Designing an antibody Fv against a DUF4242 domain-containing protein

The target is a bacterial DUF4242 domain-containing protein: MPTFIIERDVPGADKLSQDDLCALSAKSNAVVADLGVPYTWITSYVAGDKLYCVHEAPSADVIREHAERGGFPANRITEVAAVIGPSTASQGRGK

The starting Fv, with VH and VL each numbered sequentially, is: VH: EVQLVESGGGLVQPGGSLRLSCAASGFSFSVSEIHWVRQAPGKGLEWVAYIWVVFGRISYADSVKGRFTISADTSKNTAYLQMNSLRAEDTAVYYCARENLGGDDSSPLSFDYWGQGTLVTVSS VL: DIQMTQSPSSLSASVGDRVTITCRASQSKYISFAWYQQKPGKAPKLLIYSATSLQSGVPSRFSGSRSGTDFTLTISSLQPEDFATYYCQQKPSVRYITFGQGTKVEIK

The predicted pose of the binder on its target:
Amino acid sequence: MPTFIIERDVPGADKLSQDDLCALSAKSNAVVADLGVPYTWITSYVAGDKLYCVHEAPSADVIREHAERGGFPANRITEVAAVIGPSTASQGRGK
Amino acid sequence: EVQLVESGGGLVQPGGSLRLSCAASGFSFSVSEIHWVRQAPGKGLEWVAYIWVVFGRISYADSVKGRFTISADTSKNTAYLQMNSLRAEDTAVYYCARENLGGDDSSPLSFDYWGQGTLVTVSS
Amino acid sequence: DIQMTQSPSSLSASVGDRVTITCRASQSKYISFAWYQQKPGKAPKLLIYSATSLQSGVPSRFSGSRSGTDFTLTISSLQPEDFATYYCQQKPSVRYITFGQGTKVEIK
């Protein structure tokens, strides 16, 4: 199932309290539960005036439906081509 | 513990203006979705306006677009409905309501808490 | 856009009766659906959310069901405190809420 990065413009995102973030997370979980299709919220990063959310979904259209149903901004939706990290350097060449 | 208290209703002439307030307590206001719903005497419920405070997302019913403005002040935990160019058909009890986000007292995407309402009468 | 037809507009019933109220949405696509009870001079009270889920503190004689675009509120055995007006609510999109016109349940 494809993975997407969703950028969301949220003025003052890095000033949101833990209680605020808890409430937003609850809303996202409720919307995911009601979608009726495979959908996984992996993680979200709160940085500056943005949220960077990482979701797995069948398509970008499903990502947009989650945003529409929940009322979340979805300013840019990008499919993840690859995930790399320190161990990637050890994973064989030409594979 | 969750409370919503409307105020600012009263008698006003057609073409006049009035500002309603919805004072909130007992929940995280800055990320809340606040709605205004009105009910004309002897009539049903009519959704009026919506604000999701943190995202600045706003929406209006067609019947009030261009005349009503919803806003919020997070320092006061208060939502406002500025009503301009009032008409006789705007006469109603105005409720504010919280849309539940789906936490521990879960009833997501529905209005789990309502204020008591404030009466607006538009009459000559 | 999306319209709801709630029926009946009123009904008369006796204590102990089974009462059924229906809302029909003009579209099958929606975000949420709920039922509310309202007594005179009071704010609405949430009964059913997500079409079929019973709100905490609401008696089990209340139930909600869905078949396609038809949504039904049922009171299995009407009690004296159930004489009120009932409203369905649909959220067809994040930006829009619509209510049914209401059903007044009166004592027979």

All structures and binding effects described here are predicted by computation, not measured in a laboratory.

What happens with glutamine in place of VH Glu99, isoleucine in place of VH Gly103 and aspartate in place of VL Ile31? Predicted affinity holds about level, and the starting design remains the incumbent. In CDR-H3, position 99 trades a salt bridge to target Lys27 for a hydrogen bond, while Ile103 packs against target Ala23. VL residue 31 shifts from target Arg69 to Asp34. Gains and losses may cancel.

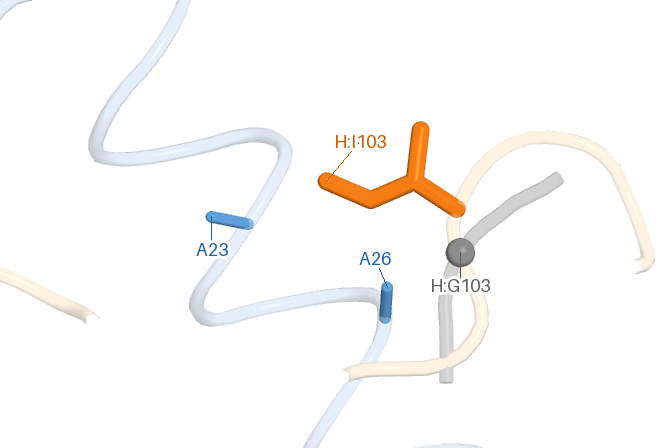
Isoleucine in place of VH Gly103 near target Ala23 and Ala26, with the old side chain gray, the new one orange and target residues blue. Throughout, dashed lines are the polar contacts of just the one model drawn; the text goes by what most predictions agree on, which may be fewer bonds.

How does the design fare with tryptophan in place of VH Val31 and tyrosine in place of VH Gly102? Computed binding goes down sharply. VH Val31 rests against target Asp20 and Leu24, and VH Gly102 grazes target Ala26. Neither replacement can be placed reliably, so crowding by the large rings is only a guess.

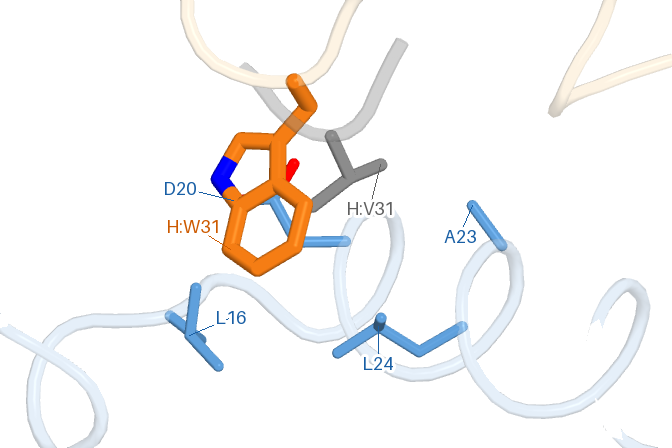
Tryptophan in place of VH Val31, with target Leu16, Asp20, Ala23 and Leu24.

What about glutamine in place of VH Ser28 and histidine in place of VH Glu33, both in CDR-H1? Predicted affinity falls steeply. The serine hydrogen-bonds to target Asp20, and the glutamate forms a salt bridge with target Lys27. Losing that charge pair is a plausible cause, but the new arrangement is too uncertain to tell.

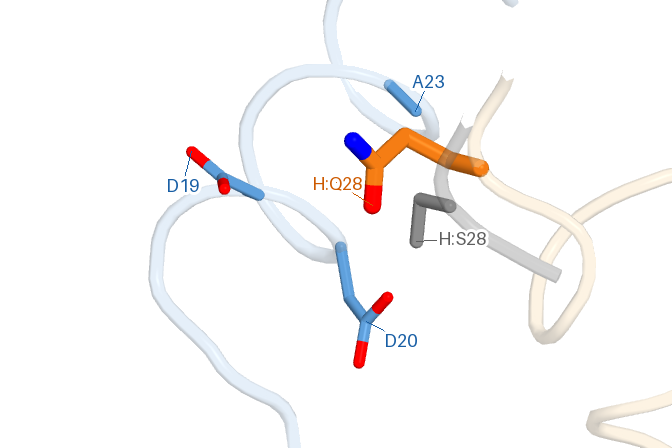
Glutamine in place of VH Ser28, with target Asp19, Asp20 and Ala23.

What follows from phenylalanine in place of VH Trp52 and proline in place of VL Val94? This design is expected to be a much stronger binder and becomes the incumbent. The smaller CDR-H2 ring keeps target Leu24, Gly70 and Gly71 but leaves Lys27 and Phe72. In CDR-L3, proline meets target Glu68 and Arg69, where valine met Gly71. A better-fitting ring or a stiffer loop could be responsible.

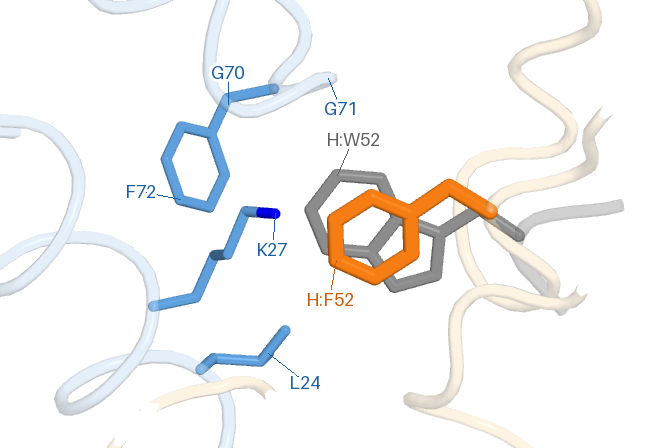
Phenylalanine in place of VH Trp52, with target Leu24, Lys27 and Gly70 to Phe72.

Does anything change with histidine in place of VH Val31 and leucine in place of VL Pro92? Predicted affinity falls a long way. The valine lies against target Asp20 and Leu24, the proline skims target Arg69, and neither successor has a dependable modelled position. This second setback with a ring at VH 31 suggests limited room, though neither swap there comes alone.

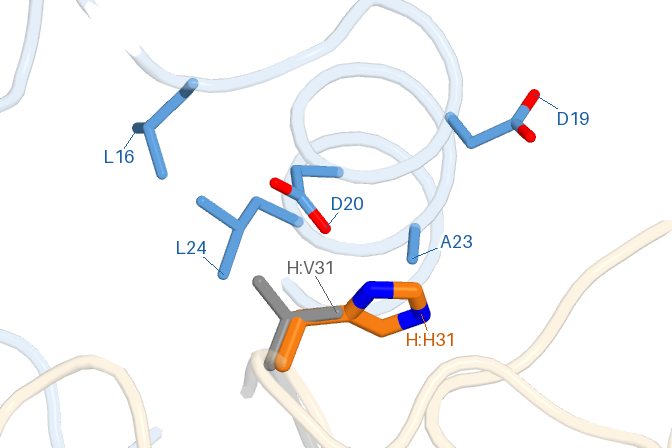
Histidine in place of VH Val31, with target Leu16, Asp20 and Leu24.

What comes of arginine in place of VH Ser30, tyrosine in place of VH Leu101 and asparagine in place of VL Ile31? Computed binding goes up, and all three swaps carry forward. Serine only brushed target Asp20, whereas the long arginine reaches Leu16. Tyrosine adds target Ala26 to the packing on Ala23 and Lys27, though a backbone hydrogen bond to Lys27 goes. Asparagine keeps a backbone hydrogen bond to target Asp34 but loses the packing there. Wider coverage by VH may explain the gain.

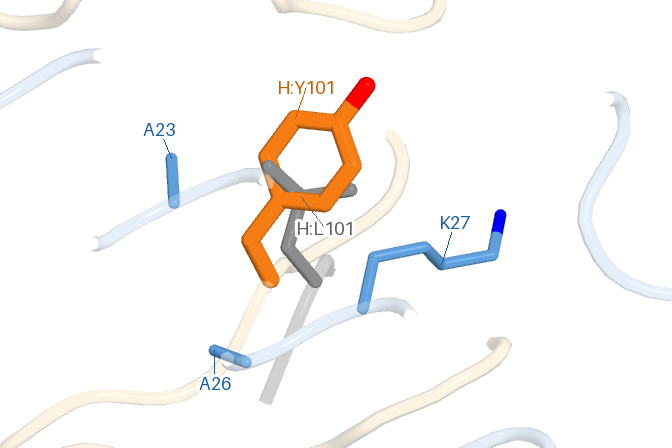
Tyrosine in place of VH Leu101, with target Ala23, Ala26 and Lys27.

How do asparagine in place of VH Arg30, tyrosine in place of VH Arg57 and arginine in place of VL Tyr30 work out? The result is expected to be a weaker binder. Asparagine scarcely reaches target Leu16, and VH 57 exchanges its hydrogen bond to the target Phe72 backbone for one to Glu68. The new VL arginine pairs with target Glu65 but also sits near the positive Arg69, which may offset that attraction.

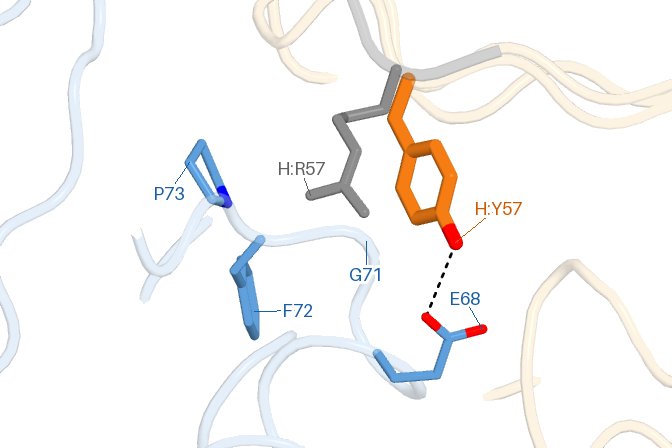
Tyrosine in place of VH Arg57, with target Glu68 and Gly71 to Pro73.

What is the effect of tryptophan in place of VH Phe52 and alanine in place of VH Val53? Predicted affinity falls. Tryptophan adds contact with target Lys27, while VH Arg57 goes from packing against target Gly71 to hydrogen-bonding its backbone. Neither residue at VH 53 touches the target consistently. The contacts do not clearly explain the loss.

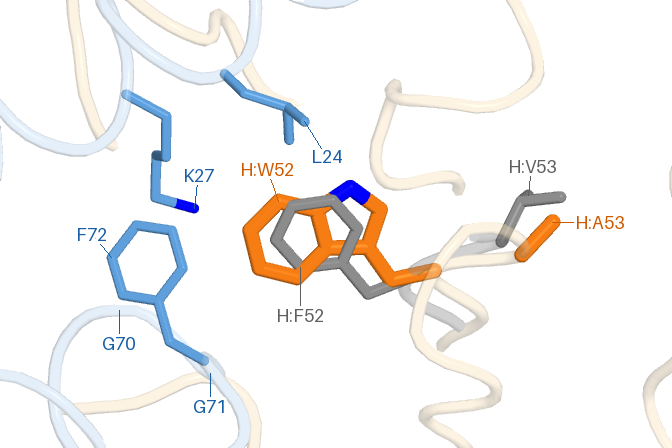
Tryptophan and alanine in place of VH Phe52 and Val53, with target Leu24, Lys27 and Gly70 to Phe72.

Where do aspartate in place of VL Ser32 and isoleucine in place of VL Tyr96 lead? Computed binding is about unchanged, so the incumbent stays. Serine's hydrogen bonds to target Asp34 give way to a close approach of like charges, perhaps balanced by a new salt bridge to target Arg69. VL 96 loses only a faint touch on target Glu68.

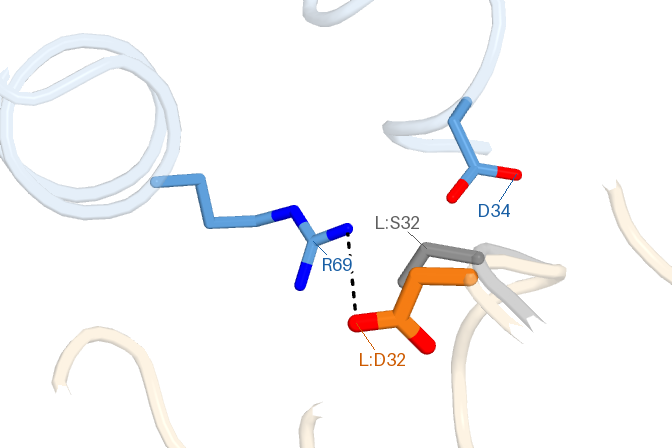
Aspartate in place of VL Ser32, with target Asp34 and Arg69.

What results from tryptophan in place of VH Tyr101 and leucine in place of VL Asn31? Computed binding goes down. Tryptophan gains a backbone hydrogen bond with target Lys27 but misses Ala26, and leucine adds contact with target Asp34. Meanwhile VL Pro92 and Pro94 lose contacts with target Arg69, so the cost may lie partly away from the swaps.

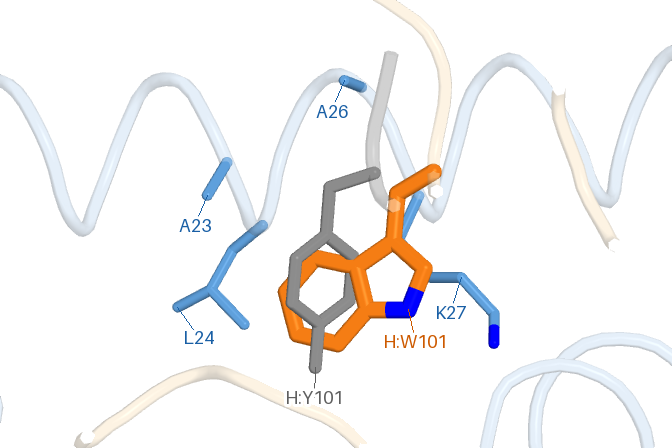
Tryptophan in place of VH Tyr101, with target Ala23, Leu24, Ala26 and Lys27.

And tryptophan in place of VH Phe52, paired with arginine in place of VL Lys91? Predicted affinity hardly moves, leaving the incumbent in place. The larger ring trades target Leu24 for Lys27, and VH Arg30 leaves target Leu16. The new arginine hydrogen-bonds to the backbone of target Arg69, possibly compensating.

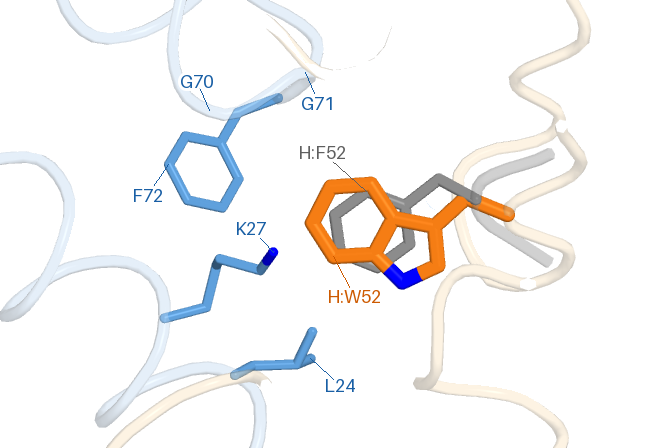
Tryptophan in place of VH Phe52, with target Leu24, Lys27 and Gly70 to Phe72.

How does CDR-H2 respond to threonine in place of VH Phe52 and tyrosine in place of VH Phe55? A far weaker binder is expected. Tyrosine retains the packing on target Val10, Leu24, Phe72 and Pro73. Threonine merely grazes target Gly70 and Gly71, where phenylalanine covered Leu24, Gly71 and Phe72. The missing ring is the likelier cause, although the added tyrosine hydroxyl could also be costly on this nonpolar patch.

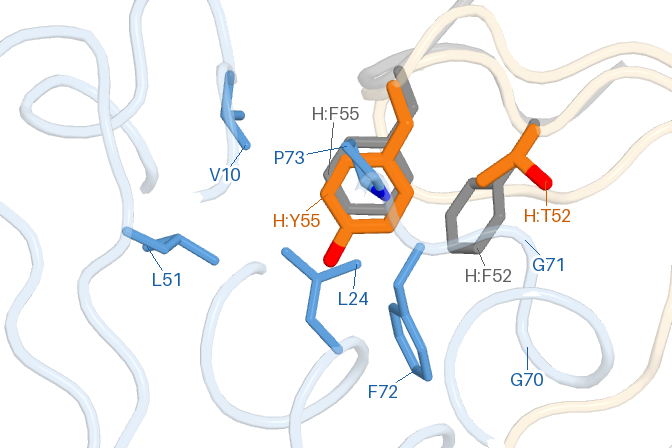
Threonine and tyrosine in place of VH Phe52 and Phe55, with target Val10, Leu24 and Gly70 to Pro73.

What do isoleucine in place of VH Arg57 and arginine in place of VL Ser32 bring? Predicted affinity falls. Isoleucine stays against target Gly71, but its side chain cannot hydrogen-bond to the Phe72 backbone. The VL arginine forms a salt bridge with target Asp34 while approaching the positive Arg69. With oppositely charged neighbours, either charge at VL 32 seems to bring repulsion along with attraction.

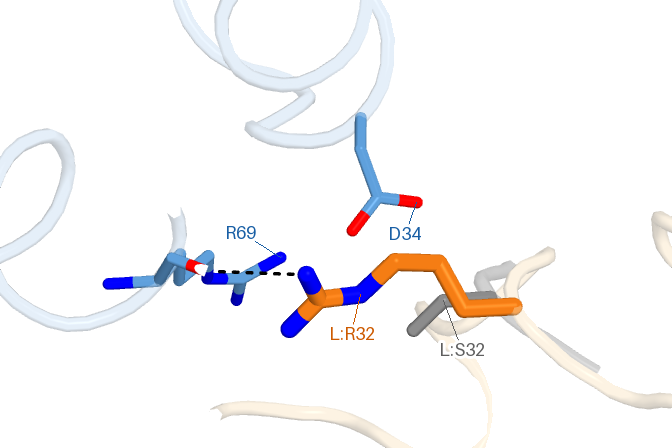
Arginine in place of VL Ser32, with target Asp34 and Arg69.

What happens in CDR-L3 with arginine in place of VL Lys91 and leucine in place of VL Pro92? Predicted affinity rises, making this the incumbent. Arginine hydrogen-bonds to target Arg69 through both backbone and side chain, and leucine preserves its position's backbone bond to that residue. VL Ser32 also bonds to target Arg69. This network may outweigh the nearby positive charges of target Lys27 and Arg69, and a lost salt bridge between VL Arg95 and target Glu68.

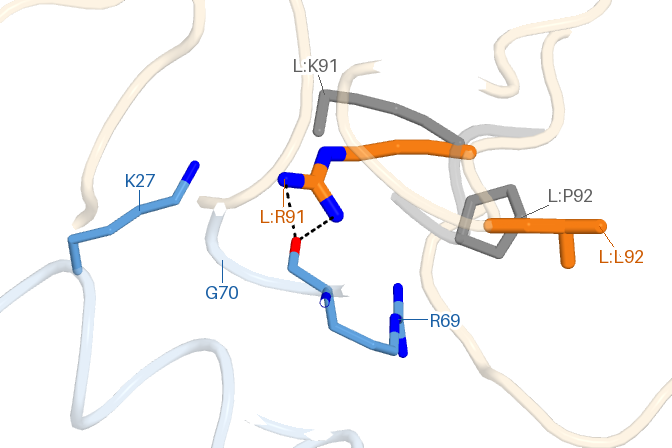
Arginine and leucine in place of VL Lys91 and Pro92, with target Lys27, Arg69 and Gly70.

How about valine in place of VH Tyr50, histidine in place of VH Pro108 and tyrosine in place of VL Asn31? Computed binding goes down. VH 50 loses a light touch on target Gly70 and Gly71, VH 108 leaves target Ala30, and VL 31 gives up its hydrogen bond to target Asp34. VL Lys29 and Tyr30 also release target Glu65, suggesting that CDR-L1 is displaced.

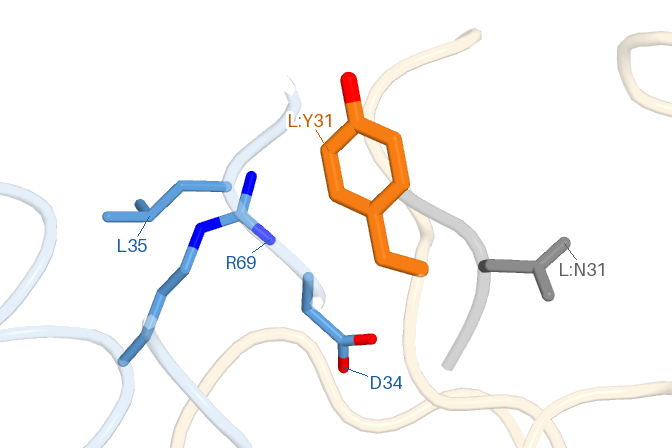
Tyrosine in place of VL Asn31, with target Asp34, Leu35 and Arg69.

What changes with glycine in place of VH Arg30 and tryptophan in place of VH Tyr101? The design is expected to be a weaker binder. Glycine has no side chain to lay against target Leu16. Tryptophan still covers target Ala23 and Lys27 but drops the backbone hydrogen bond to Lys27. Either loss could matter.

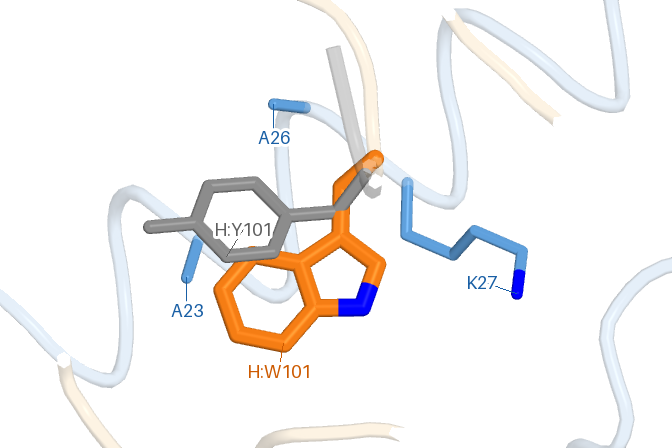
Tryptophan in place of VH Tyr101, with target Ala23, Ala26 and Lys27.

What comes of aspartate in place of VH Ser28, isoleucine in place of VL Asn31 and proline in place of VL Leu92? Computed binding goes down by a wide margin. Where serine lightly met target Asp19 and Asp20, aspartate brings a third negative charge, which probably repels them. The VL swaps also coincide with lost backbone hydrogen bonds to target Asp34 and Arg69, so the damage may be shared.

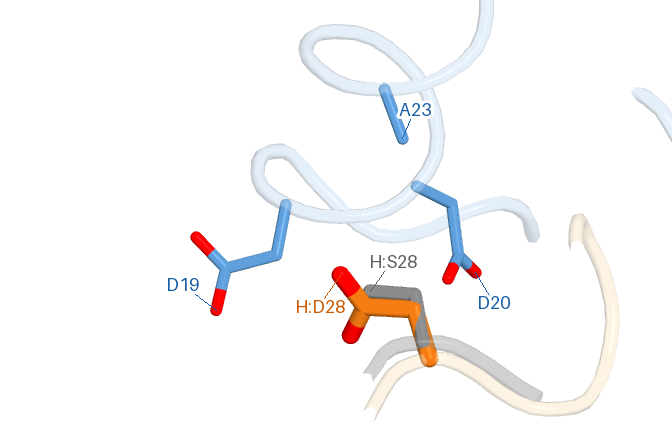
Aspartate in place of VH Ser28, with target Asp19, Asp20 and Ala23.

The best design overall carries VH Arg30, Phe52 and Tyr101 with VL Asn31, Arg91, Leu92 and Pro94. Its interface is modelled with confidence, and it is expected to be a much stronger binder than the start.

Its sequence is: VH: EVQLVESGGGLVQPGGSLRLSCAASGFSFRVSEIHWVRQAPGKGLEWVAYIFVVFGRISYADSVKGRFTISADTSKNTAYLQMNSLRAEDTAVYYCARENYGGDDSSPLSFDYWGQGTLVTVSS VL: DIQMTQSPSSLSASVGDRVTITCRASQSKYNSFAWYQQKPGKAPKLLIYSATSLQSGVPSRFSGSRSGTDFTLTISSLQPEDFATYYCQQRLSPRYITFGQGTKVEIK

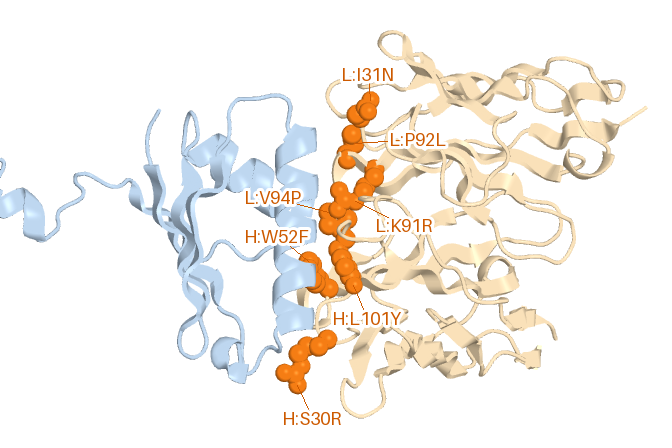
The final complex, with the target pale blue, the binder pale orange and side chains that differ from the start as orange spheres.

Against this target, the predictions favor phenylalanines at VH 52 and 55 over the nonpolar patch around target Leu24 and Phe72, with VH Arg57 bonding to the backbone alongside. The favored design surrounds target Lys27 with VH Glu33, Glu99 and Tyr101, although glutamine at VH 99 is tolerated in one combination. It keeps a compact valine at VH 31, a long arginine at VH 30 to reach target Leu16, and VH Pro108 against target Ala30. On the VL side, the predictions favor hydrogen bonds from Asn31, Ser32, Arg91 and Leu92 to target Asp34 or Arg69, many through the backbone, with VL Pro94 packed nearby.

They argue against rings at VH 31, a small side chain at VH 52, tryptophan at VH 101, removal of VH Glu33 and an acid facing target Asp19 and Asp20. Trials restoring tryptophan at VH 52 or charging VL 32 bring no predicted gain. Since every trial combines swaps, these preferences for single positions remain inferences.